# Editing a minibinder against a Planctomycetia diguanylate cyclase

The target is a diguanylate cyclase from Planctomycetia, possibly a single domain of it.

Target sequence: MIDPASLDHAIAAHAKWKFRLREAINTGQSEWTVEKVRPDDQCEFGKWLNSLPLPDRMRKEWREVKVLHAGFHAAAADVLASALAGRQSEAAAAIAPGGAFADVSTKLVRLITEWKKTAAGPQAR

Starting binder: SDEDRLQEYYGLFLAAEDDPDLFPEAIEIVERYGGGNPKARRLIREMRKAHAAALRRRARRRRR

Predicted complex (target, then binder):
């Protein structure tokens, strides 16, 4: 059984990354490293996804979220790498509307939101 | 902590500014978990205003 609070927390935690990346772009510094950000299985949500029972992991919702979440970490790591390397214009373009980070971040939040609704309803599959 | 949660809520606001269709879900999350914090309640009011403004901007672009 999927706990809706776990999904709410995931949405909130990942939404915060745009704020963090903007600060890294503005300052050229971050408390995170690219190596810590890139893996999708070290954050609380990634560990939670991998902890779910097999029936949950066989669902389409899990598979789609898993893929998009990995893409989110890759895109966030790329933005952070650019920001720390002094390539602020490249990093800023990625987080702006239509940029690679903005795209995956929005899709991830939408997909987790949809999964939350499916898991809570009688049509949960 | 309360401050860590407020940062997450502000992150939800920033995400919704990038994609206004996210405002309803973002607001729901802040209401559900932040209702005891006056700063979170103020943020909800700002998010509702920003959502309405974004919808007005979308409507204006369609007329042009």
């Amino acid at each position: 059984m999927i706990d809706p609070a776990s999904l709410d927390h995931a949405i909130a935690a990942h939404a915060k990354w745009k704020f963090r990346l903007r600060e890294a772009i503005n300052t050229g510094q971050s408390e995170w490293t690219v190596e810590k950000v890139r893996p999708d299985d070290q954050c609380e949500f990634g560990k939670w996804l991998n902890s779910l029972p097999l029936p949950d992991r066989m669902r389409k919702e899990w598979r789609e979220v898993k893929v998009l979440h990995a893409g989110f970490h890759a895109a966030a790591a790329d933005v952070l790498a650019s920001a720390l390397a002094g390539r602020q214009s490249e990093a800023a373009a990625a987080i702006a509307p239509g940029g690679a980070f903005a795209d995956v971040s929005t899709k991830l939040v939408r997909l987790i939101t949809e999964w939350k609704k499916t898991a809570a309803g009688p049509q949960a599959r | 902590s309360d401050e860590d949660r407020l940062q997450e809520y502000y992150g939800l606001f920033l995400a919704a500014e990038d994609d206004p269709d996210l405002f309803p879900e973002a607001i729901e999350i802040v209401e559900r978990y932040g209702g005891g914090n006056p700063k979170a309640r103020r943020l909800i009011r700002e998010m509702r205003k920003a959502h309405a403004a974004a919808l007005r901007r979308r409507a204006r672009r369609r007329r042009r």

Every structure and binding effect described here is a computational prediction, not a measurement.

## 1. Leu12 to Phe and Glu28 to Leu

Swap in Leu12 to Phe and Glu28 to Leu, and the binder is predicted to end up weaker than the starting design, which remains the running best. The candidate has no reliable bound structure. Leu12, on the binder's first helix, originally rests against target Ile11, Ala12 and Ala15, while Glu28, on its second, only grazes target Lys116. A rigid ring may fit that nonpolar patch poorly, but either edit could be responsible.

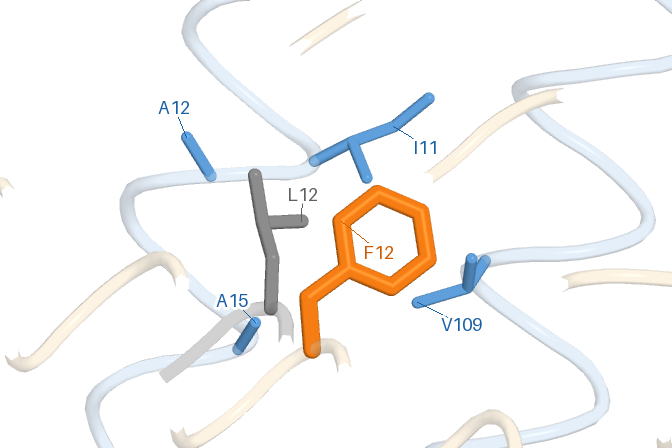
Leu12 to Phe beside target Ile11, Ala12, Ala15 and Val109, with the old side chain gray, the new one orange and target residues blue. Throughout, dashed lines are the polar contacts of just the one model drawn; some don't hold up in repeat predictions, and the text doesn't count them.

## 2. Glu25 to Arg

If Glu25 to Arg is introduced, binding is expected to weaken, so the edit is dropped. On the binder's second helix, Glu25 touches target Thr113 and forms a salt bridge with target Lys116, though it also sits near the negative target Asp8. Arginine leaves the binding mode uncertain, perhaps because it brings a long, positive side chain toward Lys116.

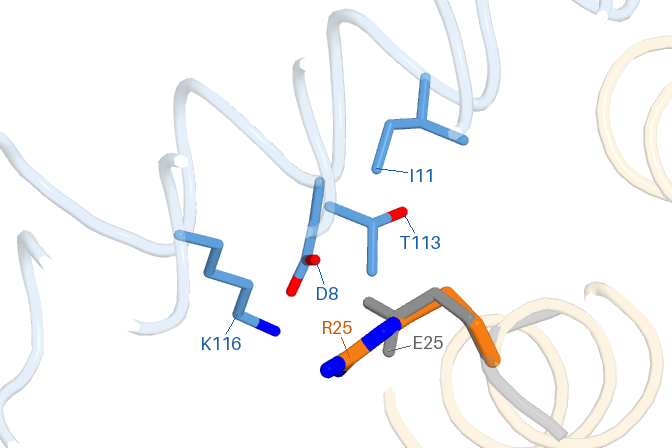
Glu25 to Arg with target Asp8, Ile11, Thr113 and Lys116.

## 3. Glu8 to Gln and Glu25 to Leu

For Glu8 to Gln with Glu25 to Leu, the prediction is affinity-neutral, and neither edit is kept. On the binder's first helix, Glu8 touches target Ala12, and glutamine extends that contact to Ala13 and Lys16. Leu25 still meets target Thr113 but sheds both the attraction to Lys116 and the repulsion from Asp8, changes that may offset each other.

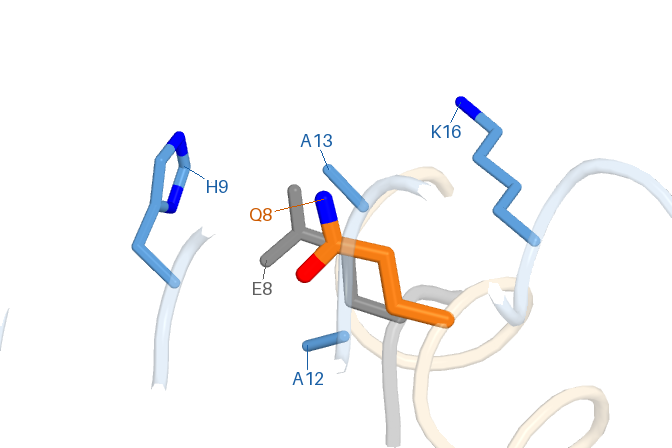
Glu8 to Gln with target His9, Ala12, Ala13 and Lys16.

## 4. Arg32 to Thr

Swap in Arg32 to Thr and the modelled binding matches the running best, which stays in place. Arg32, on the binder's second helix, pairs with target Asp8 but lies near the positive target Lys116. The shorter threonine makes no lasting contact. A salt bridge may be worth little when it comes with a repulsion.

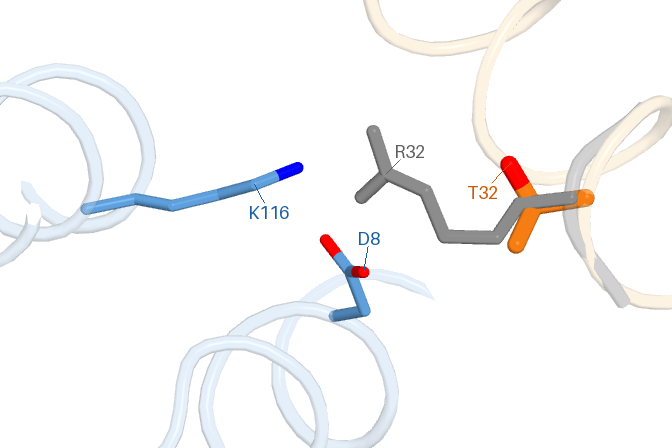
Arg32 to Thr with target Asp8 and Lys116.

## 5. Glu8 to Gln and Lys49 to Arg

If Glu8 to Gln and Lys49 to Arg are introduced, predicted binding stays about the same, and both are set aside. Gln8 again reaches beyond target Ala12 to Ala13 and Lys16. Position 49, on the binder's third helix, has no persistent target contact with either side chain. Glutamine's broader contact thus brings no evident benefit.

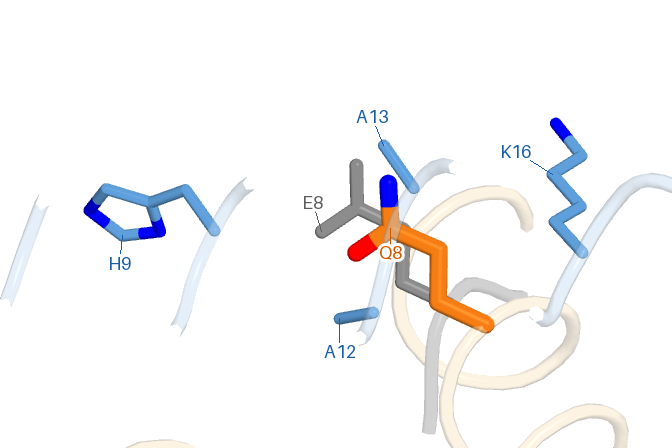
Glu8 to Gln against target His9, Ala12, Ala13 and Lys16.

## 6. Ile29 to Val and Tyr33 to Gly

Ile29 to Val with Tyr33 to Gly is computed to reduce affinity and is discarded. Both positions are on the binder's second helix, where Ile29 lies against target Asp8 and Ile11, and Tyr33 both leans on Asp8 and hydrogen-bonds to it. The candidate finds no dependable placement. Both edits remove side-chain bulk, and glycine also tends to destabilize helices, but their effects cannot be separated.

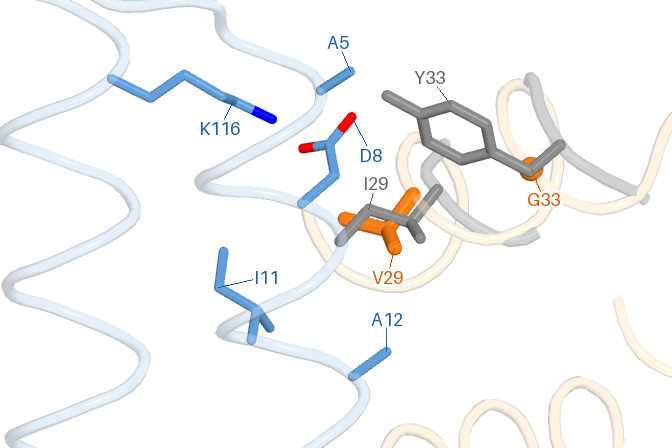
Ile29 to Val and Tyr33 to Gly with target Ala5, Asp8, Ile11, Ala12 and Lys116.

## 7. Gln7 to Trp

Swap in Gln7 to Trp and the result is a weaker predicted binder, so glutamine stays. From the binder's first helix, Gln7 lies along target Lys16 and hydrogen-bonds to it. With tryptophan, the complex cannot be modelled reliably. The ring cannot accept a hydrogen bond as the amide does, and it may also be too bulky.

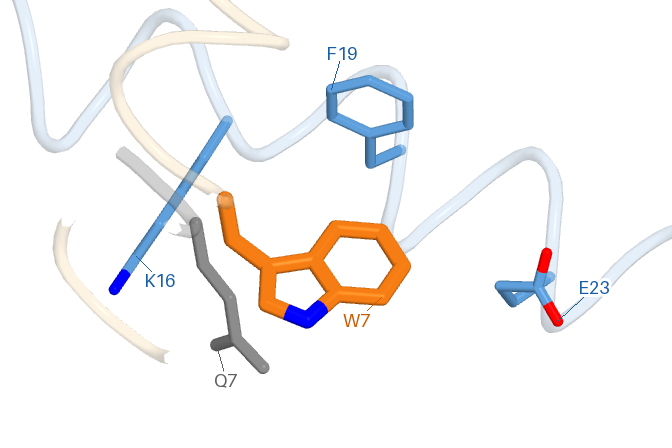
Gln7 to Trp with target Lys16, Phe19 and Glu23.

## 8. Leu14 to Asn and Tyr33 to Phe

If Leu14 to Asn and Tyr33 to Phe are introduced, binding is predicted to weaken, and neither is retained. Leu14, on the binder's first helix, packs against target Phe19, a poor partner for polar asparagine. Phe33 keeps a ring but lacks the hydroxyl that bonds to target Asp8. Either change could account for the poorly defined complex.

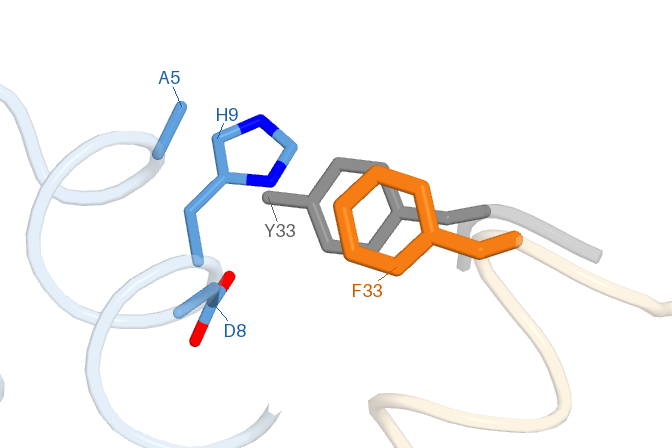
Tyr33 to Phe with target Ala5, Asp8 and His9.

## 9. Asp21 to Ala

Asp21 to Ala comes out affinity-neutral in the prediction and is not adopted. Near the start of the binder's second helix, Asp21 forms a salt bridge with target Arg110, whereas alanine makes no consistent contact. The bridge appears dispensable, possibly because binder Asp19, in the preceding loop, also pairs with Arg110.

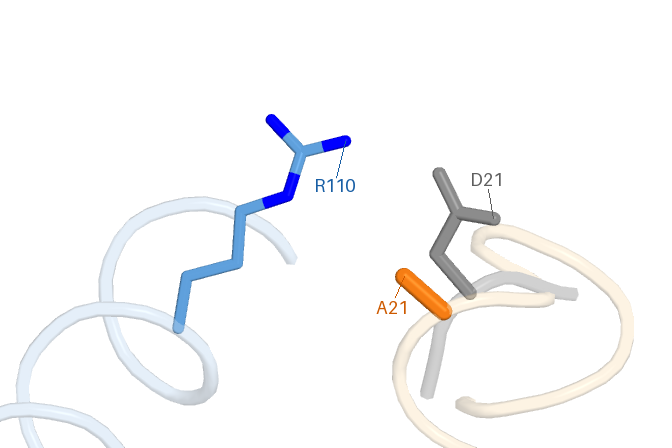
Asp21 to Ala with target Arg110.

## 10. Glu8 to Ala

Swap in Glu8 to Ala and the binder is expected to bind much like the running best, which is unchanged. Alanine keeps the contact with target Ala12 and adds one with Lys16. Elsewhere, binder Gln7 loses its hydrogen bond to Lys16, and binder Leu12 loses touch with Ala12. Position 8 seems not to need a charge, and Gln7's hydrogen bond looks less essential than the tryptophan result might suggest.

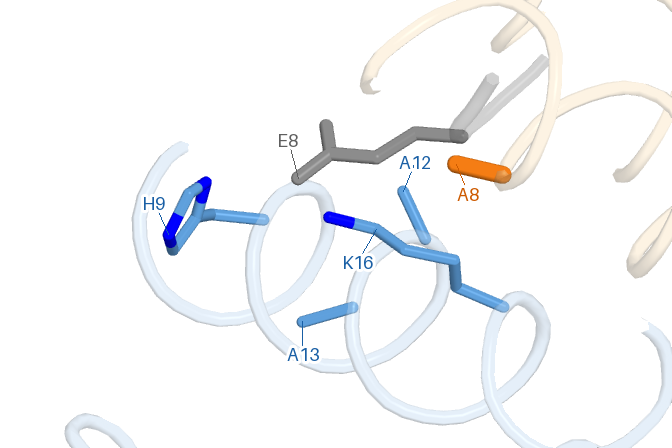
Glu8 to Ala with target His9, Ala12, Ala13 and Lys16.

## 11. Glu8 to Trp and Tyr33 to Asn

If Glu8 to Trp and Tyr33 to Asn are introduced, computed binding weakens, and the pair is dropped. No trustworthy arrangement on the target emerges. Tryptophan may crowd the helical surface at target Ala12, where Glu8 sits, while asparagine may be too short to replace tyrosine at target Asp8. The candidate does not distinguish these possibilities.

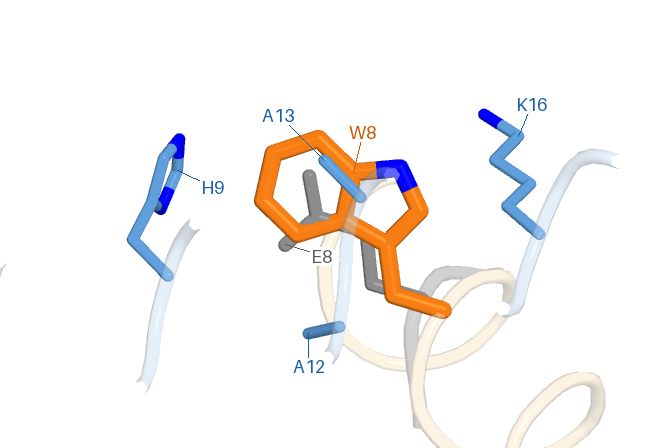
Glu8 to Trp with target His9, Ala12, Ala13 and Lys16.

## 12. Tyr33 to Thr

The predicted effect of Tyr33 to Thr is affinity-reducing, so tyrosine stays. The binding mode again becomes uncertain, this time from an edit at position 33 alone. Threonine has a hydroxyl but lacks the ring that extends toward target Asp8 and rests on it. Together with the glycine, phenylalanine and asparagine candidates, this suggests that both reach and hydrogen bonding matter, although those candidates carry other edits.

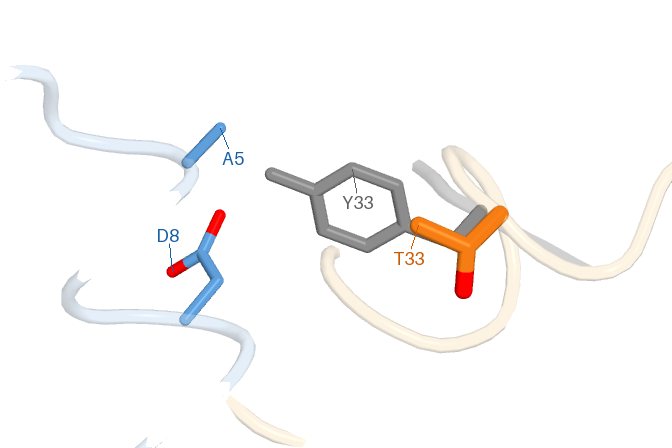
Tyr33 to Thr with target Ala5 and Asp8.

## 13. Glu8 to Ile and Leu12 to Lys

Swap in Glu8 to Ile and Leu12 to Lys, and the binder ends up weaker in the prediction, with no convincing bound structure. Neither edit is kept. Lysine would place a charge on the nonpolar patch of target Ile11, Ala12 and Ala15 that leucine covers. That is a plausible cause, though branched isoleucine might also fit poorly against target Ala12.

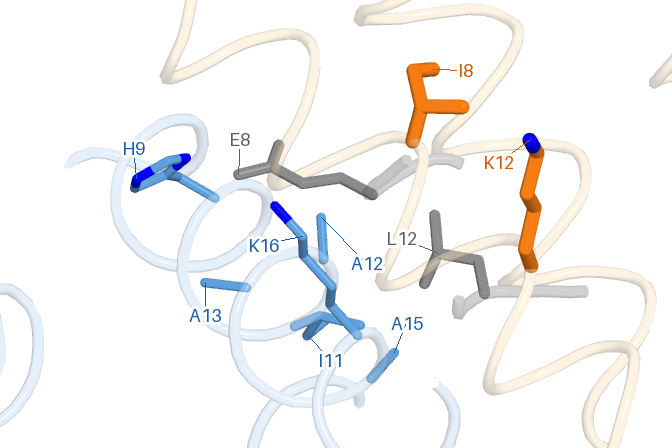
Glu8 to Ile and Leu12 to Lys, laid onto the earlier design's pose, with target His9, Ile11, Ala12, Ala13, Ala15 and Lys16.

## 14. Leu6 to Met and Glu25 to Ile

If Leu6 to Met and Glu25 to Ile are introduced, binding is predicted to improve, and this candidate becomes the running best. Position 6, on the binder's first helix, has no stable target contact before or after. Ile25 keeps the contact with target Thr113, giving up the salt bridge to Lys116 and the repulsion from Asp8.

Leucine makes the same trade in candidate 3 without a gain, so removing the charge is not a full explanation. Isoleucine's shape may suit the site better, but an indirect effect of Met6 cannot be excluded.

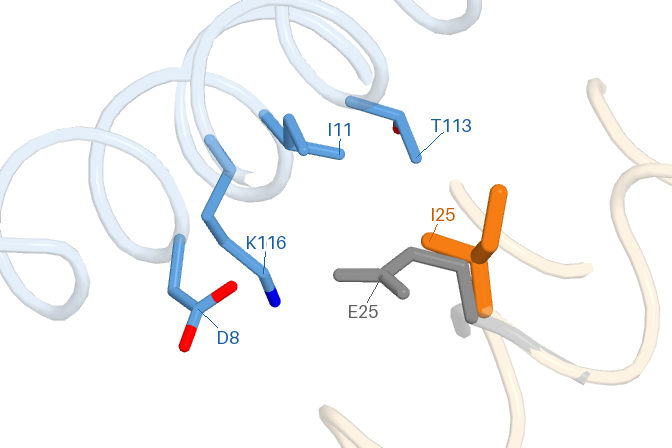
Glu25 to Ile with target Asp8, Ile11, Thr113 and Lys116.

## 15. Gly11 to Ser and Asp21 to Glu

Gly11 to Ser with Asp21 to Glu is modelled as affinity-reducing and is not carried forward. Gly11, on the binder's first helix, just brushes target Ala15 and Lys16, so there may be little room for a side chain. Glutamate keeps Asp21's charge but lengthens the partner of target Arg110. The complex is too uncertain to show which change matters.

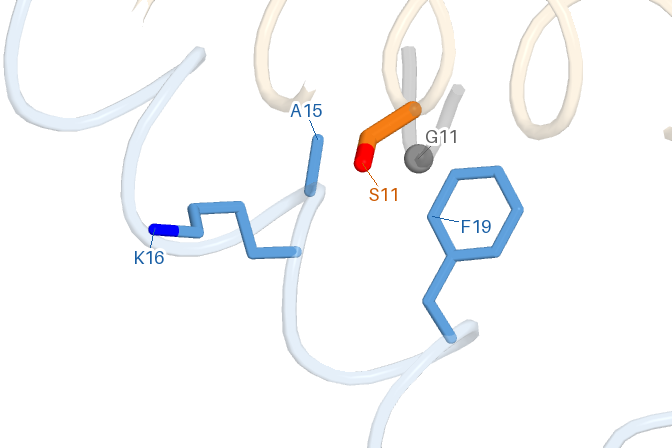
Gly11 to Ser with target Ala15, Lys16 and Phe19.

## 16. Asp18 to Glu

Swap in Asp18 to Glu and the binder is computed to be weaker, so aspartate stays. At the end of the binder's first helix, Asp18 forms a salt bridge with target Lys18 and touches Pro97 in a target loop. Glutamate preserves the bridge but loses Pro97. Binder Leu14 also loses contact with target Arg22, while binder Glu28 gains a bridge to target Lys116. The longer side chain appears to maintain the charge pair at the expense of nearby packing.

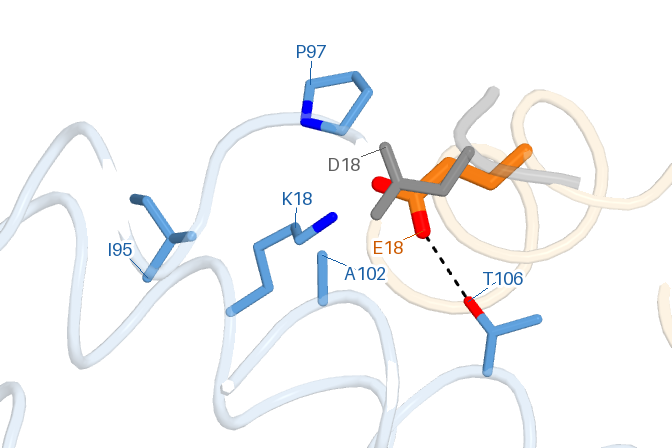
Asp18 to Glu with target Lys18, Ile95, Pro97, Ala102 and Thr106.

## 17. Gly11 to Phe

If Gly11 to Phe is introduced, binding is expected to weaken, and glycine is retained. The light contact with target Ala15 and Lys16 gives way to an unresolved binding mode. Like the serine candidate, this suggests that the helices approach too closely here to admit a side chain easily. A sparse contact need not mean there is space to fill.

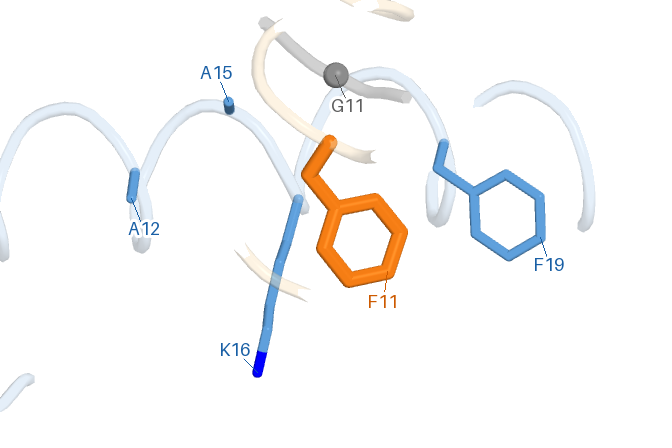
Gly11 to Phe with target Ala12, Ala15, Lys16 and Phe19.

## 18. Asp21 to Ser

Asp21 to Ser is predicted to enhance affinity and joins the running best. The salt bridge to target Arg110 dwindles to a glancing contact, and binder Glu28 gains a bridge to target Lys116. That new bridge also appears in the weaker candidate 16, and alanine at position 21 is neutral in an earlier background. A small polar residue may suit this spot, but the contacts do not clearly explain the gain.

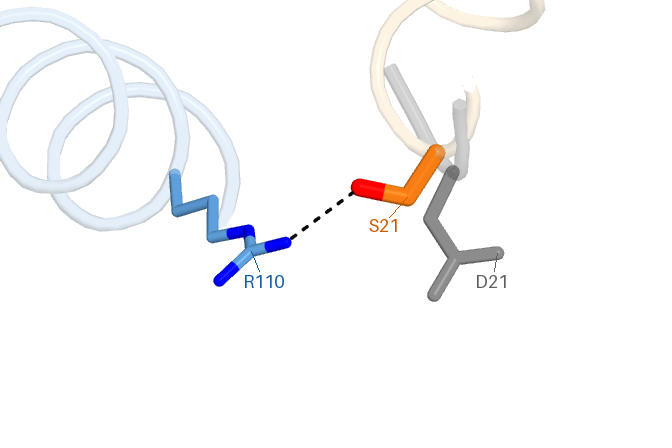
Asp21 to Ser with target Arg110.

## 19. Ala15 to Val

Swap in Ala15 to Val and the binder ends up much stronger in the prediction, making this the running best. On the binder's first helix, Ala15 has no sustained target contact. Valine reaches target Ala15 and Thr106, and binder Tyr10 regains contact with target Phe19. Its extra methyl groups probably fill a gap at the interface, and may help seat the rest of the helix.

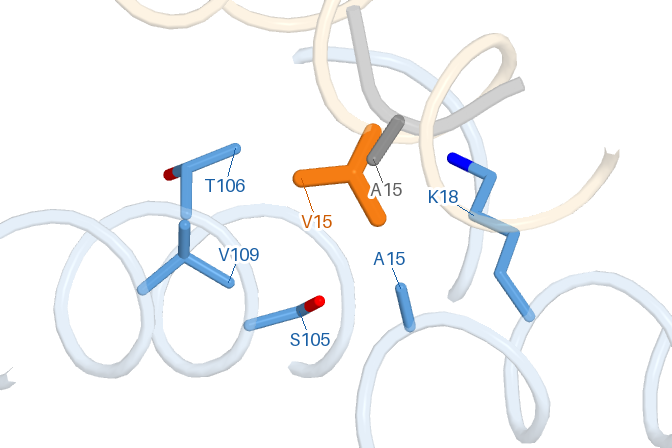
Binder Ala15 to Val with target Ala15, Lys18, Ser105, Thr106 and Val109.

## The resulting design

Candidate 19 is the best overall, carrying Leu6 to Met, Ala15 to Val, Asp21 to Ser and Glu25 to Ile. It is predicted to bind far better than the starting design, with a confidently modelled interface.

Final binder: SDEDRMQEYYGLFLVAEDDPSLFPIAIEIVERYGGGNPKARRLIREMRKAHAAALRRRARRRRR

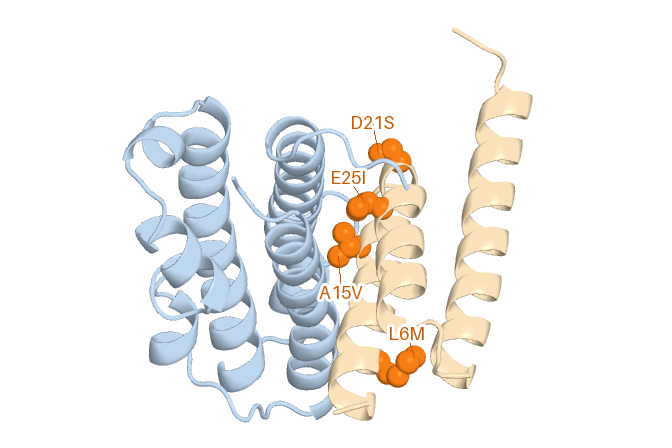
The whole final complex, with the target pale blue, the binder pale orange and side chains that differ from the start as orange spheres.

## What this target wants from a binder

The predictions favor closely fitted nonpolar side chains on the binder's first two helices. The clearest case is binder Val15 against target Ala15 and Thr106. In the final model, binder Leu12, Ile25 and Ile29 surround target Ile11, binder Tyr10 and Leu14 meet target Phe19, and binder Leu22 covers target Thr106, Val109 and Arg110. Support for these residues comes from contacts or paired edits, so it is less direct.

Among polar positions, the predictions favor binder Tyr33 at target Asp8, the short Asp18 at target Lys18, and Gln7 beside target Lys16. At target Arg110, binder Asp19 supplies the salt bridge, while the favored Ser21 forms a hydrogen bond in the final model. Binder Glu8 and Arg32 can give up their charges with little predicted effect.

The predictions argue against bulky rings at binder positions 7 and 11, arginine at 25, a longer acid at 18 and a short replacement for Tyr33. Paired edits also caution against replacing Leu12 with a ring or a charge. Overall, they favor filling a gap with a modest nonpolar side chain over preserving every salt bridge.